Client: My target is the ferric uptake regulation protein: MIPEKVKEMFITFLKKNAHRITNERFLILDSALNIEGHFDADELYLKMKNEYLQVSRATVYNTLELMSDCKILTKHNFKGDRTRYETKVGRKPHYHIICINCNKIIEFEYPMIEKIQNKICKENNLEIVDHTFQVFAKCENAEKCDKKKQTNSSAIKE

The starting design is a 78-residue minibinder: MSFEEFLVKFFRKFMGYSERPFELFRRSAEARRLYREFMRKYRAIEEAGGEEYYTNMDYLEYQYAVQLRRLLRRLLAQ

This is the structural model for those sequences.
Amino acid sequence: MIPEKVKEMFITFLKKNAHRITNERFLILDSALNIEGHFDADELYLKMKNEYLQVSRATVYNTLELMSDCKILTKHNFKGDRTRYETKVGRKPHYHIICINCNKIIEFEYPMIEKIQNKICKENNLEIVDHTFQVFAKCENAEKCDKKKQTNSSAIKE
Amino acid sequence: MSFEEFLVKFFRKFMGYSERPFELFRRSAEARRLYREFMRKYRAIEEAGGEEYYTNMDYLEYQYAVQLRRLLRRLLAQ
């Protein structure tokens, strides 16, 4: 079920921006919050259809944009391909490094990023509203980059 | 609304209409419990009315669509 605070955020945003508040949008919100990691709109749409939830594809796309606009989701455009989403509410800020060769995504937390942003904004009499932070990198070694090289776990005893 | 009308409403709107899942719900004590809970909350929303009427109704429908879907999964797994 949708957490009460997230429900309030969503309803408030929809009202403020004159969007209809519908059971379809609540279903989409609930389904999105139950996905761990990143997803695109087609993945969510198919997941909902496979779960016997009738929603239009257009409503899924539109609602994901709305949830990003009200900061329930973070929207990413890794390597300029498809828009991907990830749950933002209830999580610590975390950041991404994207390999442009293999699309590997490294997630990390680094509180100093928030501290620097807050310090600079305060020094300039500004209040922070939001930020984006992404690093695009390439593999130093192409052989390691594109491979699901498996380390034989049973042969390594550490 | 009656229990049958409740089931038809949620099948048509959220889950697609199919005779077998519909009959599974008709015979389910848990489906009747969900119906009674839904109707109690539905009548409370009607009685309260106000500016939040449509929002509260749409949210209630969402809640019970999710619960009926979960019940359907269990009934089909039997």

Where does it sit?

Consultant: Mainly, its helix 4 lies across the target's N-terminus and the stretch from Ile21 to Asp30. Helices 1 and 4 also reach the target's Glu51 to Gln54. All structures and binding effects here are computed predictions, not measurements.

Client: Would K13R with Q63E make the binder better?

Consultant: Probably not; predicted binding is far worse. The binder's Lys13, in helix 1, grazes target Asn23 and Gln54, while its Gln63, in helix 4, rests against target Met1. The variant has no reliable pose, and neither change can be blamed alone.

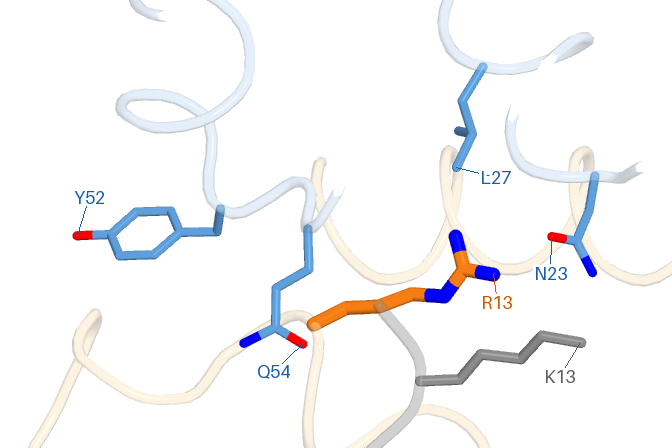
K13R laid onto the earlier pose near target Asn23 and Gln54, with the old side chain gray, the new one orange and target residues blue. In every panel, a dashed line is a polar contact in that particular model; the text counts only contacts that most of the models share.

Client: Summarise what Y59F with R69Y means for binding.

Consultant: Greatly reduced binding is predicted, with no dependable placement. In helix 4, Tyr59 normally meets target Lys7 and Phe26, and Arg69 contacts target Leu53 and forms a salt bridge with Glu51. Either the missing hydroxyl or the new ring could be responsible.

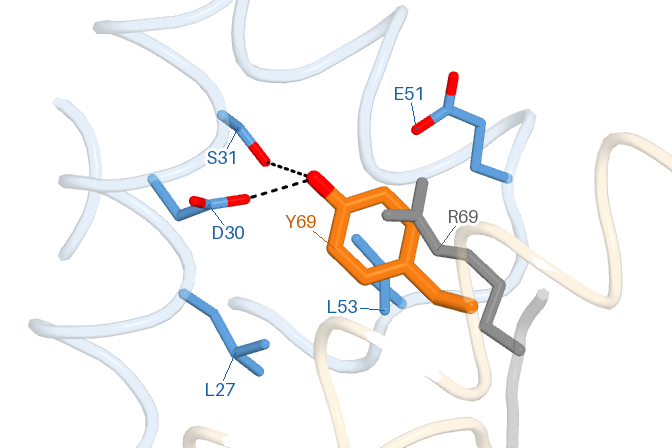
R69Y with target Leu27, Asp30, Glu51 and Leu53.

Client: I need something at least as good as the working design. Does A65M clear that bar?

Consultant: Yes, it is predicted to match it, though it isn't kept. Methionine reaches from helix 4 onto target Leu27, which alanine only brushes, but binder Phe14 loses its own contact there. The two effects may cancel.

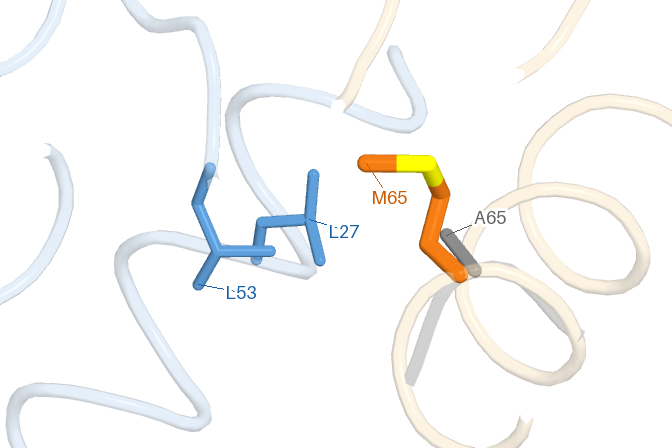
A65M beside target Leu27 and Leu53.

Client: What does K13H do to the interaction?

Consultant: It loosens the predicted interaction severely, leaving no trustworthy pose. Histidine is shorter than lysine and mostly uncharged, but binder Lys13 hardly meets the target, so the contacts don't explain the drop.

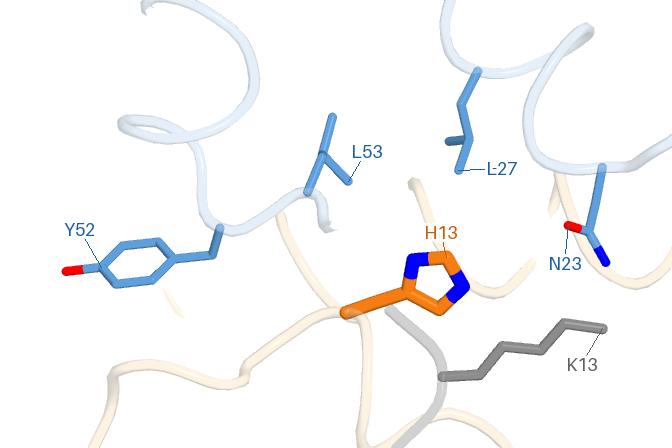
K13H laid onto the earlier pose near target Asn23, Leu27 and Tyr52.

Client: Weaker or stronger with R73I?

Consultant: Neither, by prediction. Arg73 in helix 4 only skims target Glu51, and isoleucine finds no lasting contact, so there seems little to lose.

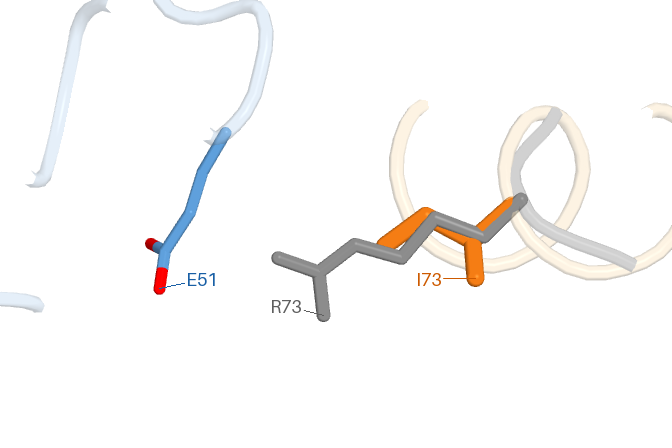
R73I near target Glu51.

Client: Does Q67S hurt or help?

Consultant: Neither; computed binding is about the same. Gln67 in helix 4 lies against target Met1, which the shorter serine scarcely reaches. The glutamine's contact apparently contributes little.

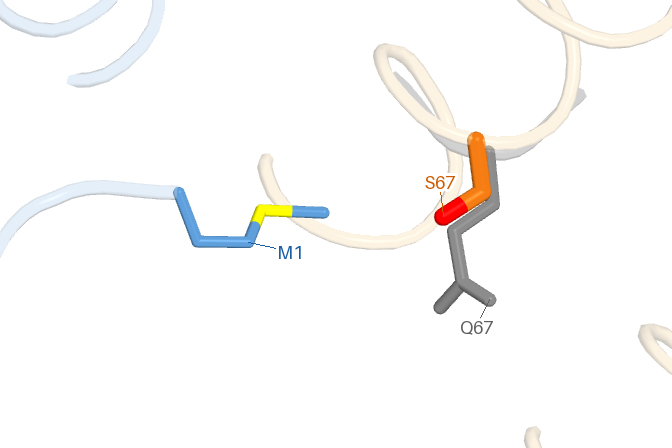
Q67S beside target Met1.

Client: Would Y59E with E61R improve the binder?

Consultant: Probably not; it looks far worse in the prediction, with no settled pose. In helix 4, this removes the ring lying on target Lys7 and Phe26, along with the glutamate that hydrogen-bonds to target Asn23. Either loss could matter.

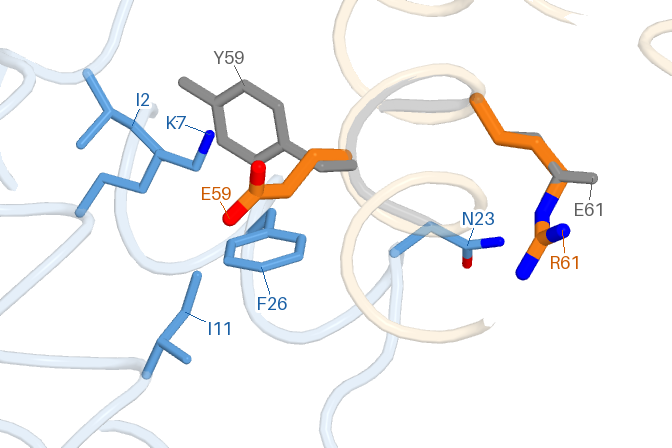
Y59E and E61R laid onto the earlier pose near target Lys7, Asn23 and Phe26.

Client: Sum up the consequence of Q67Y.

Consultant: Enhanced binding is predicted, and this becomes the working design. Like glutamine, tyrosine contacts target Met1, but its broad ring probably suits the nonpolar methionine side chain better.

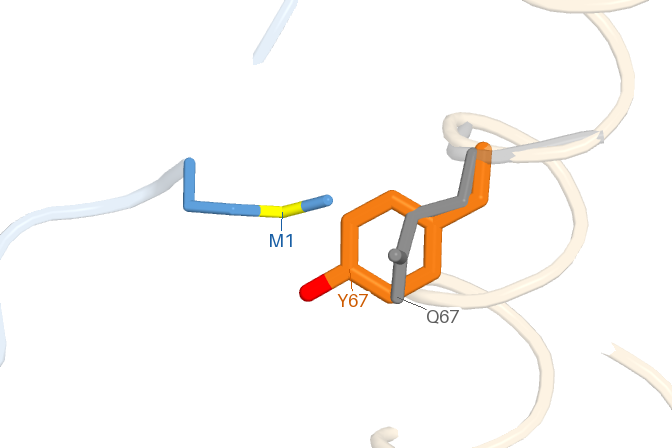
Q67Y beside target Met1.

Client: Does adding Y62L at least match that working design?

Consultant: No, it is predicted to fall far short, with no reliable pose. Tyr62 in helix 4 nestles among target Met1, Ile2, Asn23, Phe26, Leu27 and Asp30, hydrogen-bonding to Asp30 and the Ile2 backbone. Leucine lacks both ring and hydroxyl, which likely removes an anchor.

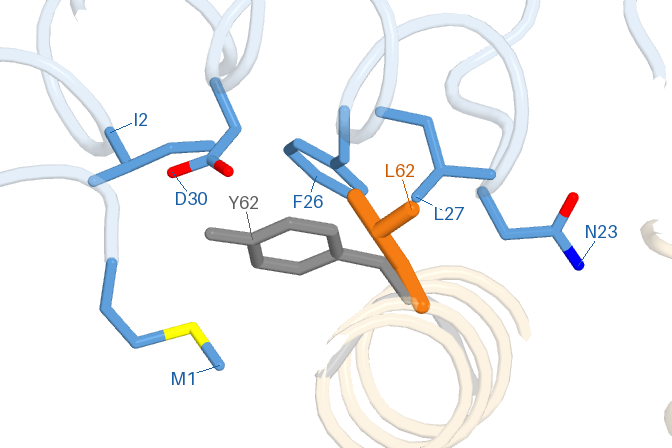
Y62L laid onto the earlier pose among target Ile2, Phe26, Leu27 and Asp30.

Client: Say what M15Q with L72V does to the interaction.

Consultant: It greatly loosens the modelled interaction, and no convincing pose remains. Met15 in helix 1 brushes target Tyr52 and Gln54, while Leu72 in helix 4 leans on that tyrosine. Making one polar and the other shorter may strip nonpolar cover from its ring.

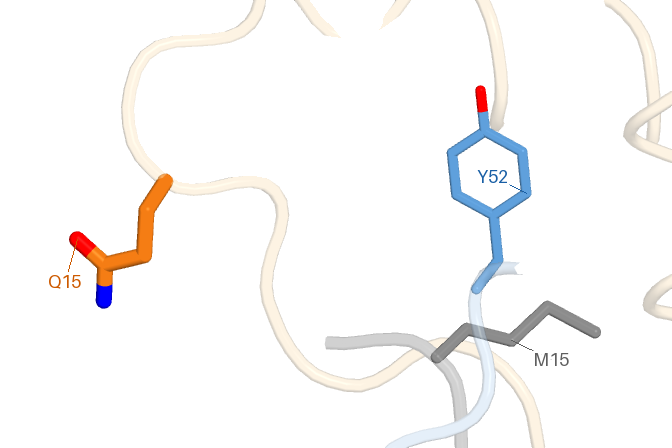
M15Q laid onto the earlier pose near target Tyr52.

Client: Is the binder weaker or stronger with R69E?

Consultant: Much weaker, in the prediction, and its placement becomes uncertain. Binder Arg69 pairs with target Glu51 and touches Leu53 nearby. Glutamate would set one negative charge beside another, so repulsion is a plausible cause.

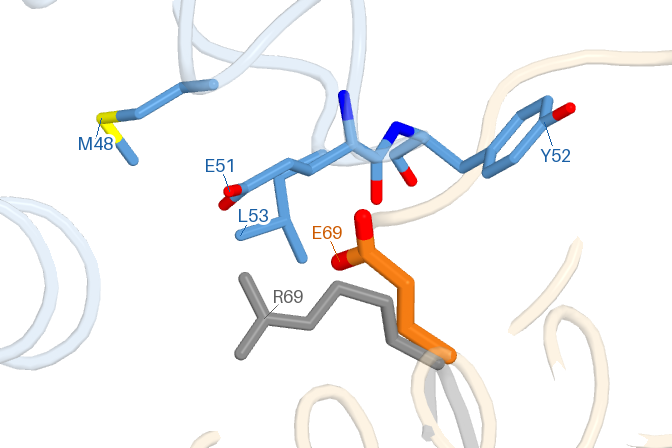
R69E laid onto the earlier pose near target Glu51 and Leu53.

Client: Does D58Q hurt or help binding?

Consultant: It helps predicted binding and joins Q67Y in the working design. At this helix 4 position, both residues touch target Thr22 and hydrogen-bond to the backbone and side chain of target Asn23. Glutamine shifts some packing from Asn23 to target Ile21. A neutral amide may suit this loop better than a charge, which is costly to bury.

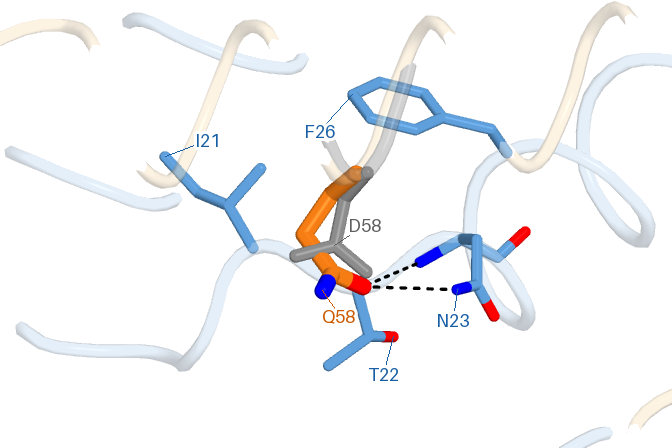
D58Q with target Ile21, Thr22 and Asn23.

Client: Would P21R with R73K make it better?

Consultant: Probably, yes; predicted binding improves, and both are carried forward. In the working design, neither Pro21 in helix 2 nor Arg73 holds a steady target contact, whereas both replacements lie against target Tyr52. The backbone of binder Gly16 also gains a hydrogen bond to target Gln54. Covering the tyrosine may help, but the credit can't be divided.

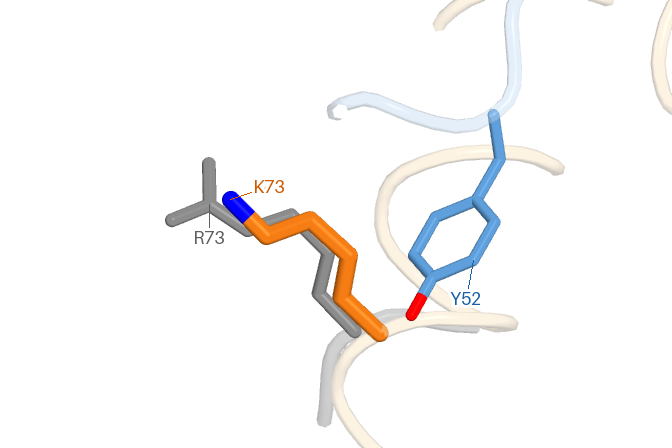
R73K beside target Tyr52.

Client: Summarise the effect of F14Y with L72V.

Consultant: Reduced binding is expected. In helix 1, Tyr14 keeps phenylalanine's contacts with target Asn23, Leu27 and Gln54, adding a hydrogen bond to Asn23. Binder Val72 still touches target Tyr52, now joined by binder Met15, and binder Lys13 gains a salt bridge to target Glu24. However, the binder's Gly16 hydrogen bond and Lys73 contact disappear, which may outweigh those gains.

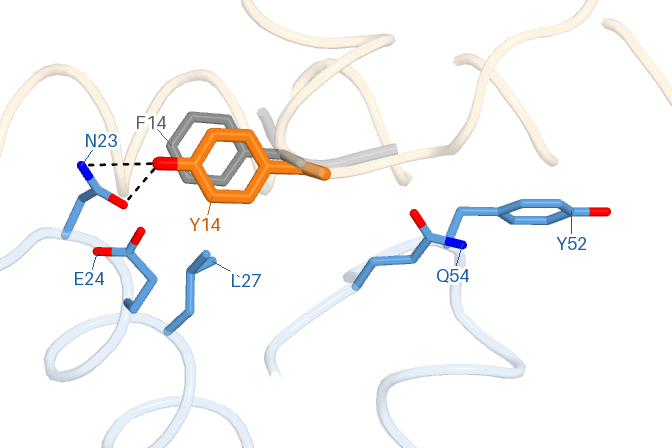
F14Y with target Asn23, Leu27 and Gln54.

Client: Is Q58N at least as good as the working design?

Consultant: Yes, it matches in predicted binding, though Gln58 stays. Asparagine lies along target Ile21, Thr22 and Asn23, keeping the Asn23 backbone hydrogen bond and trading the side-chain one for Ile21's backbone. That suggests the neutral amide matters more than its reach.

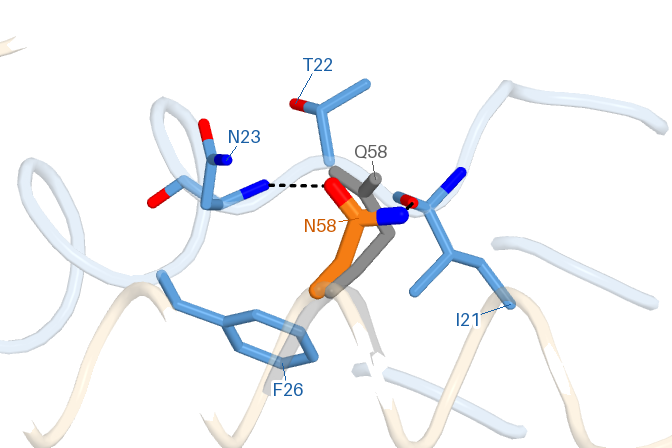
Q58N with target Ile21, Thr22 and Asn23.

Client: What do F11L and R69A together do?

Consultant: They tighten the predicted interaction, and both enter the working design. Position 11, in helix 1, has no stable target contact either way. Binder Ala69 still touches target Leu53 but gives up the Glu51 salt bridge. Binder Gln58 shifts its packing from target Ile21 to Asn23, while binder Glu61 and Ala65 ease off target Asn23 and Leu27, respectively. These contacts don't explain the gain, but the salt bridge appears dispensable here.

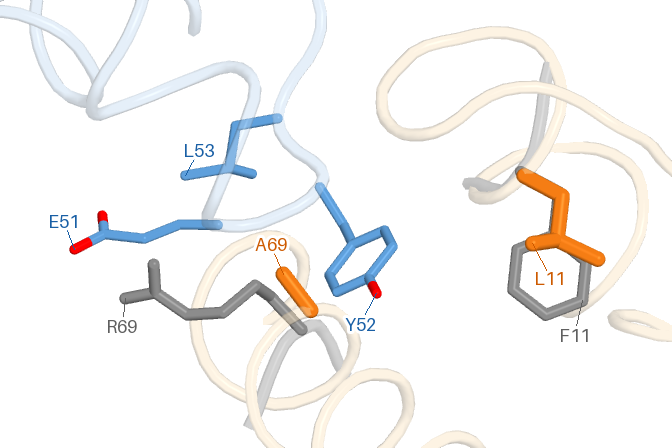
R69A and F11L with target Glu51, Tyr52 and Leu53.

Client: Weaker or stronger with M15F?

Consultant: Neither, as modelled, so it isn't kept. Methionine only grazes target Tyr52 and Gln54, whereas phenylalanine settles against Tyr52 and Leu53, and binder Ala65 regains target Leu27. The extra contact brings no evident benefit.

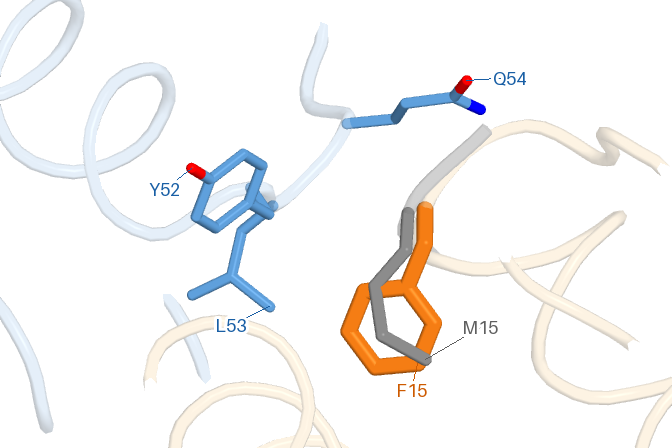
M15F with target Tyr52, Leu53 and Gln54.

Client: Does K13R with Y59W hurt or help?

Consultant: Neither; predicted binding holds, and the working design stays. Binder Arg13 brushes target Asn23 and Gln54, as lysine does. Binder Trp59 keeps tyrosine's contacts with target Lys7 and Phe26 and adds Ile2, while binder Ala65 meets target Leu27. This casts suspicion on Q63E in the earlier pairing with K13R, although the surrounding sequence differs.

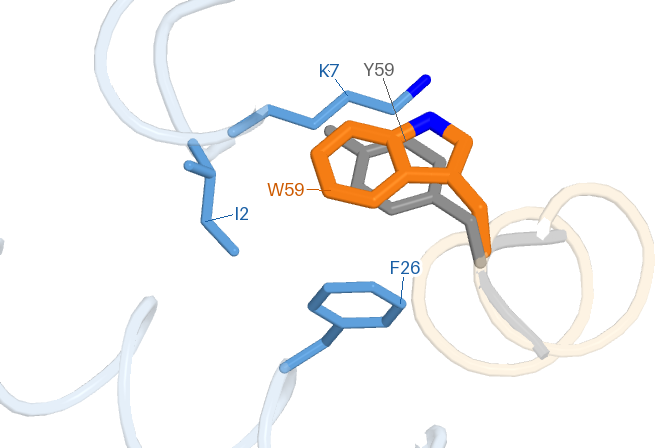
Y59W with target Ile2, Lys7 and Phe26.

Client: Which design is best overall?

Consultant: The one carrying F11L, P21R, D58Q, Q67Y, R69A and R73K, with a confidently modelled interface and far better predicted binding than the start. Its sequence is: MSFEEFLVKFLRKFMGYSERRFELFRRSAEARRLYREFMRKYRAIEEAGGEEYYTNMQYLEYQYAVYLARLLKRLLAQ

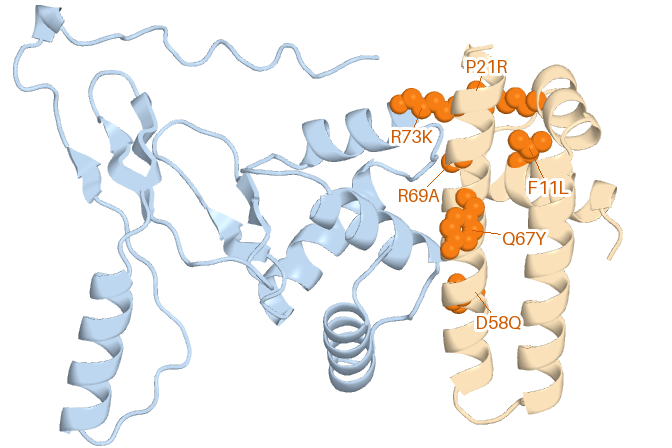
The final complex, with the target pale blue, the binder pale orange and side chains that differ from the start as orange spheres.

Client: So what does this target want from a binder?

Consultant: The predictions favor an interface centred on binder Tyr62, with its ring against target Phe26 and Leu27 and hydrogen bonds to target Ile2 and Asp30. Around it, they favor a neutral amide at position 58 for target Ile21 to Asn23, and tyrosine at 67 for target Met1. Tyrosine or tryptophan appears workable at 59.

The best design also keeps binder Phe14 on target Asn23 and Leu27, Glu61 bonded to that asparagine, and Gln63 on target Met1. It surrounds target Tyr52 with the long side chains of binder Leu72, Lys73 and Leu76. Lys73 is supported only together with binder Arg21, and the small Ala69 only with binder Leu11.

On the binder, the predictions argue against leucine at 62, histidine at 13 and a negative charge at 69. Valine at 72 and glutamate at 59 or 63 also deserve caution, though each appears only alongside another change.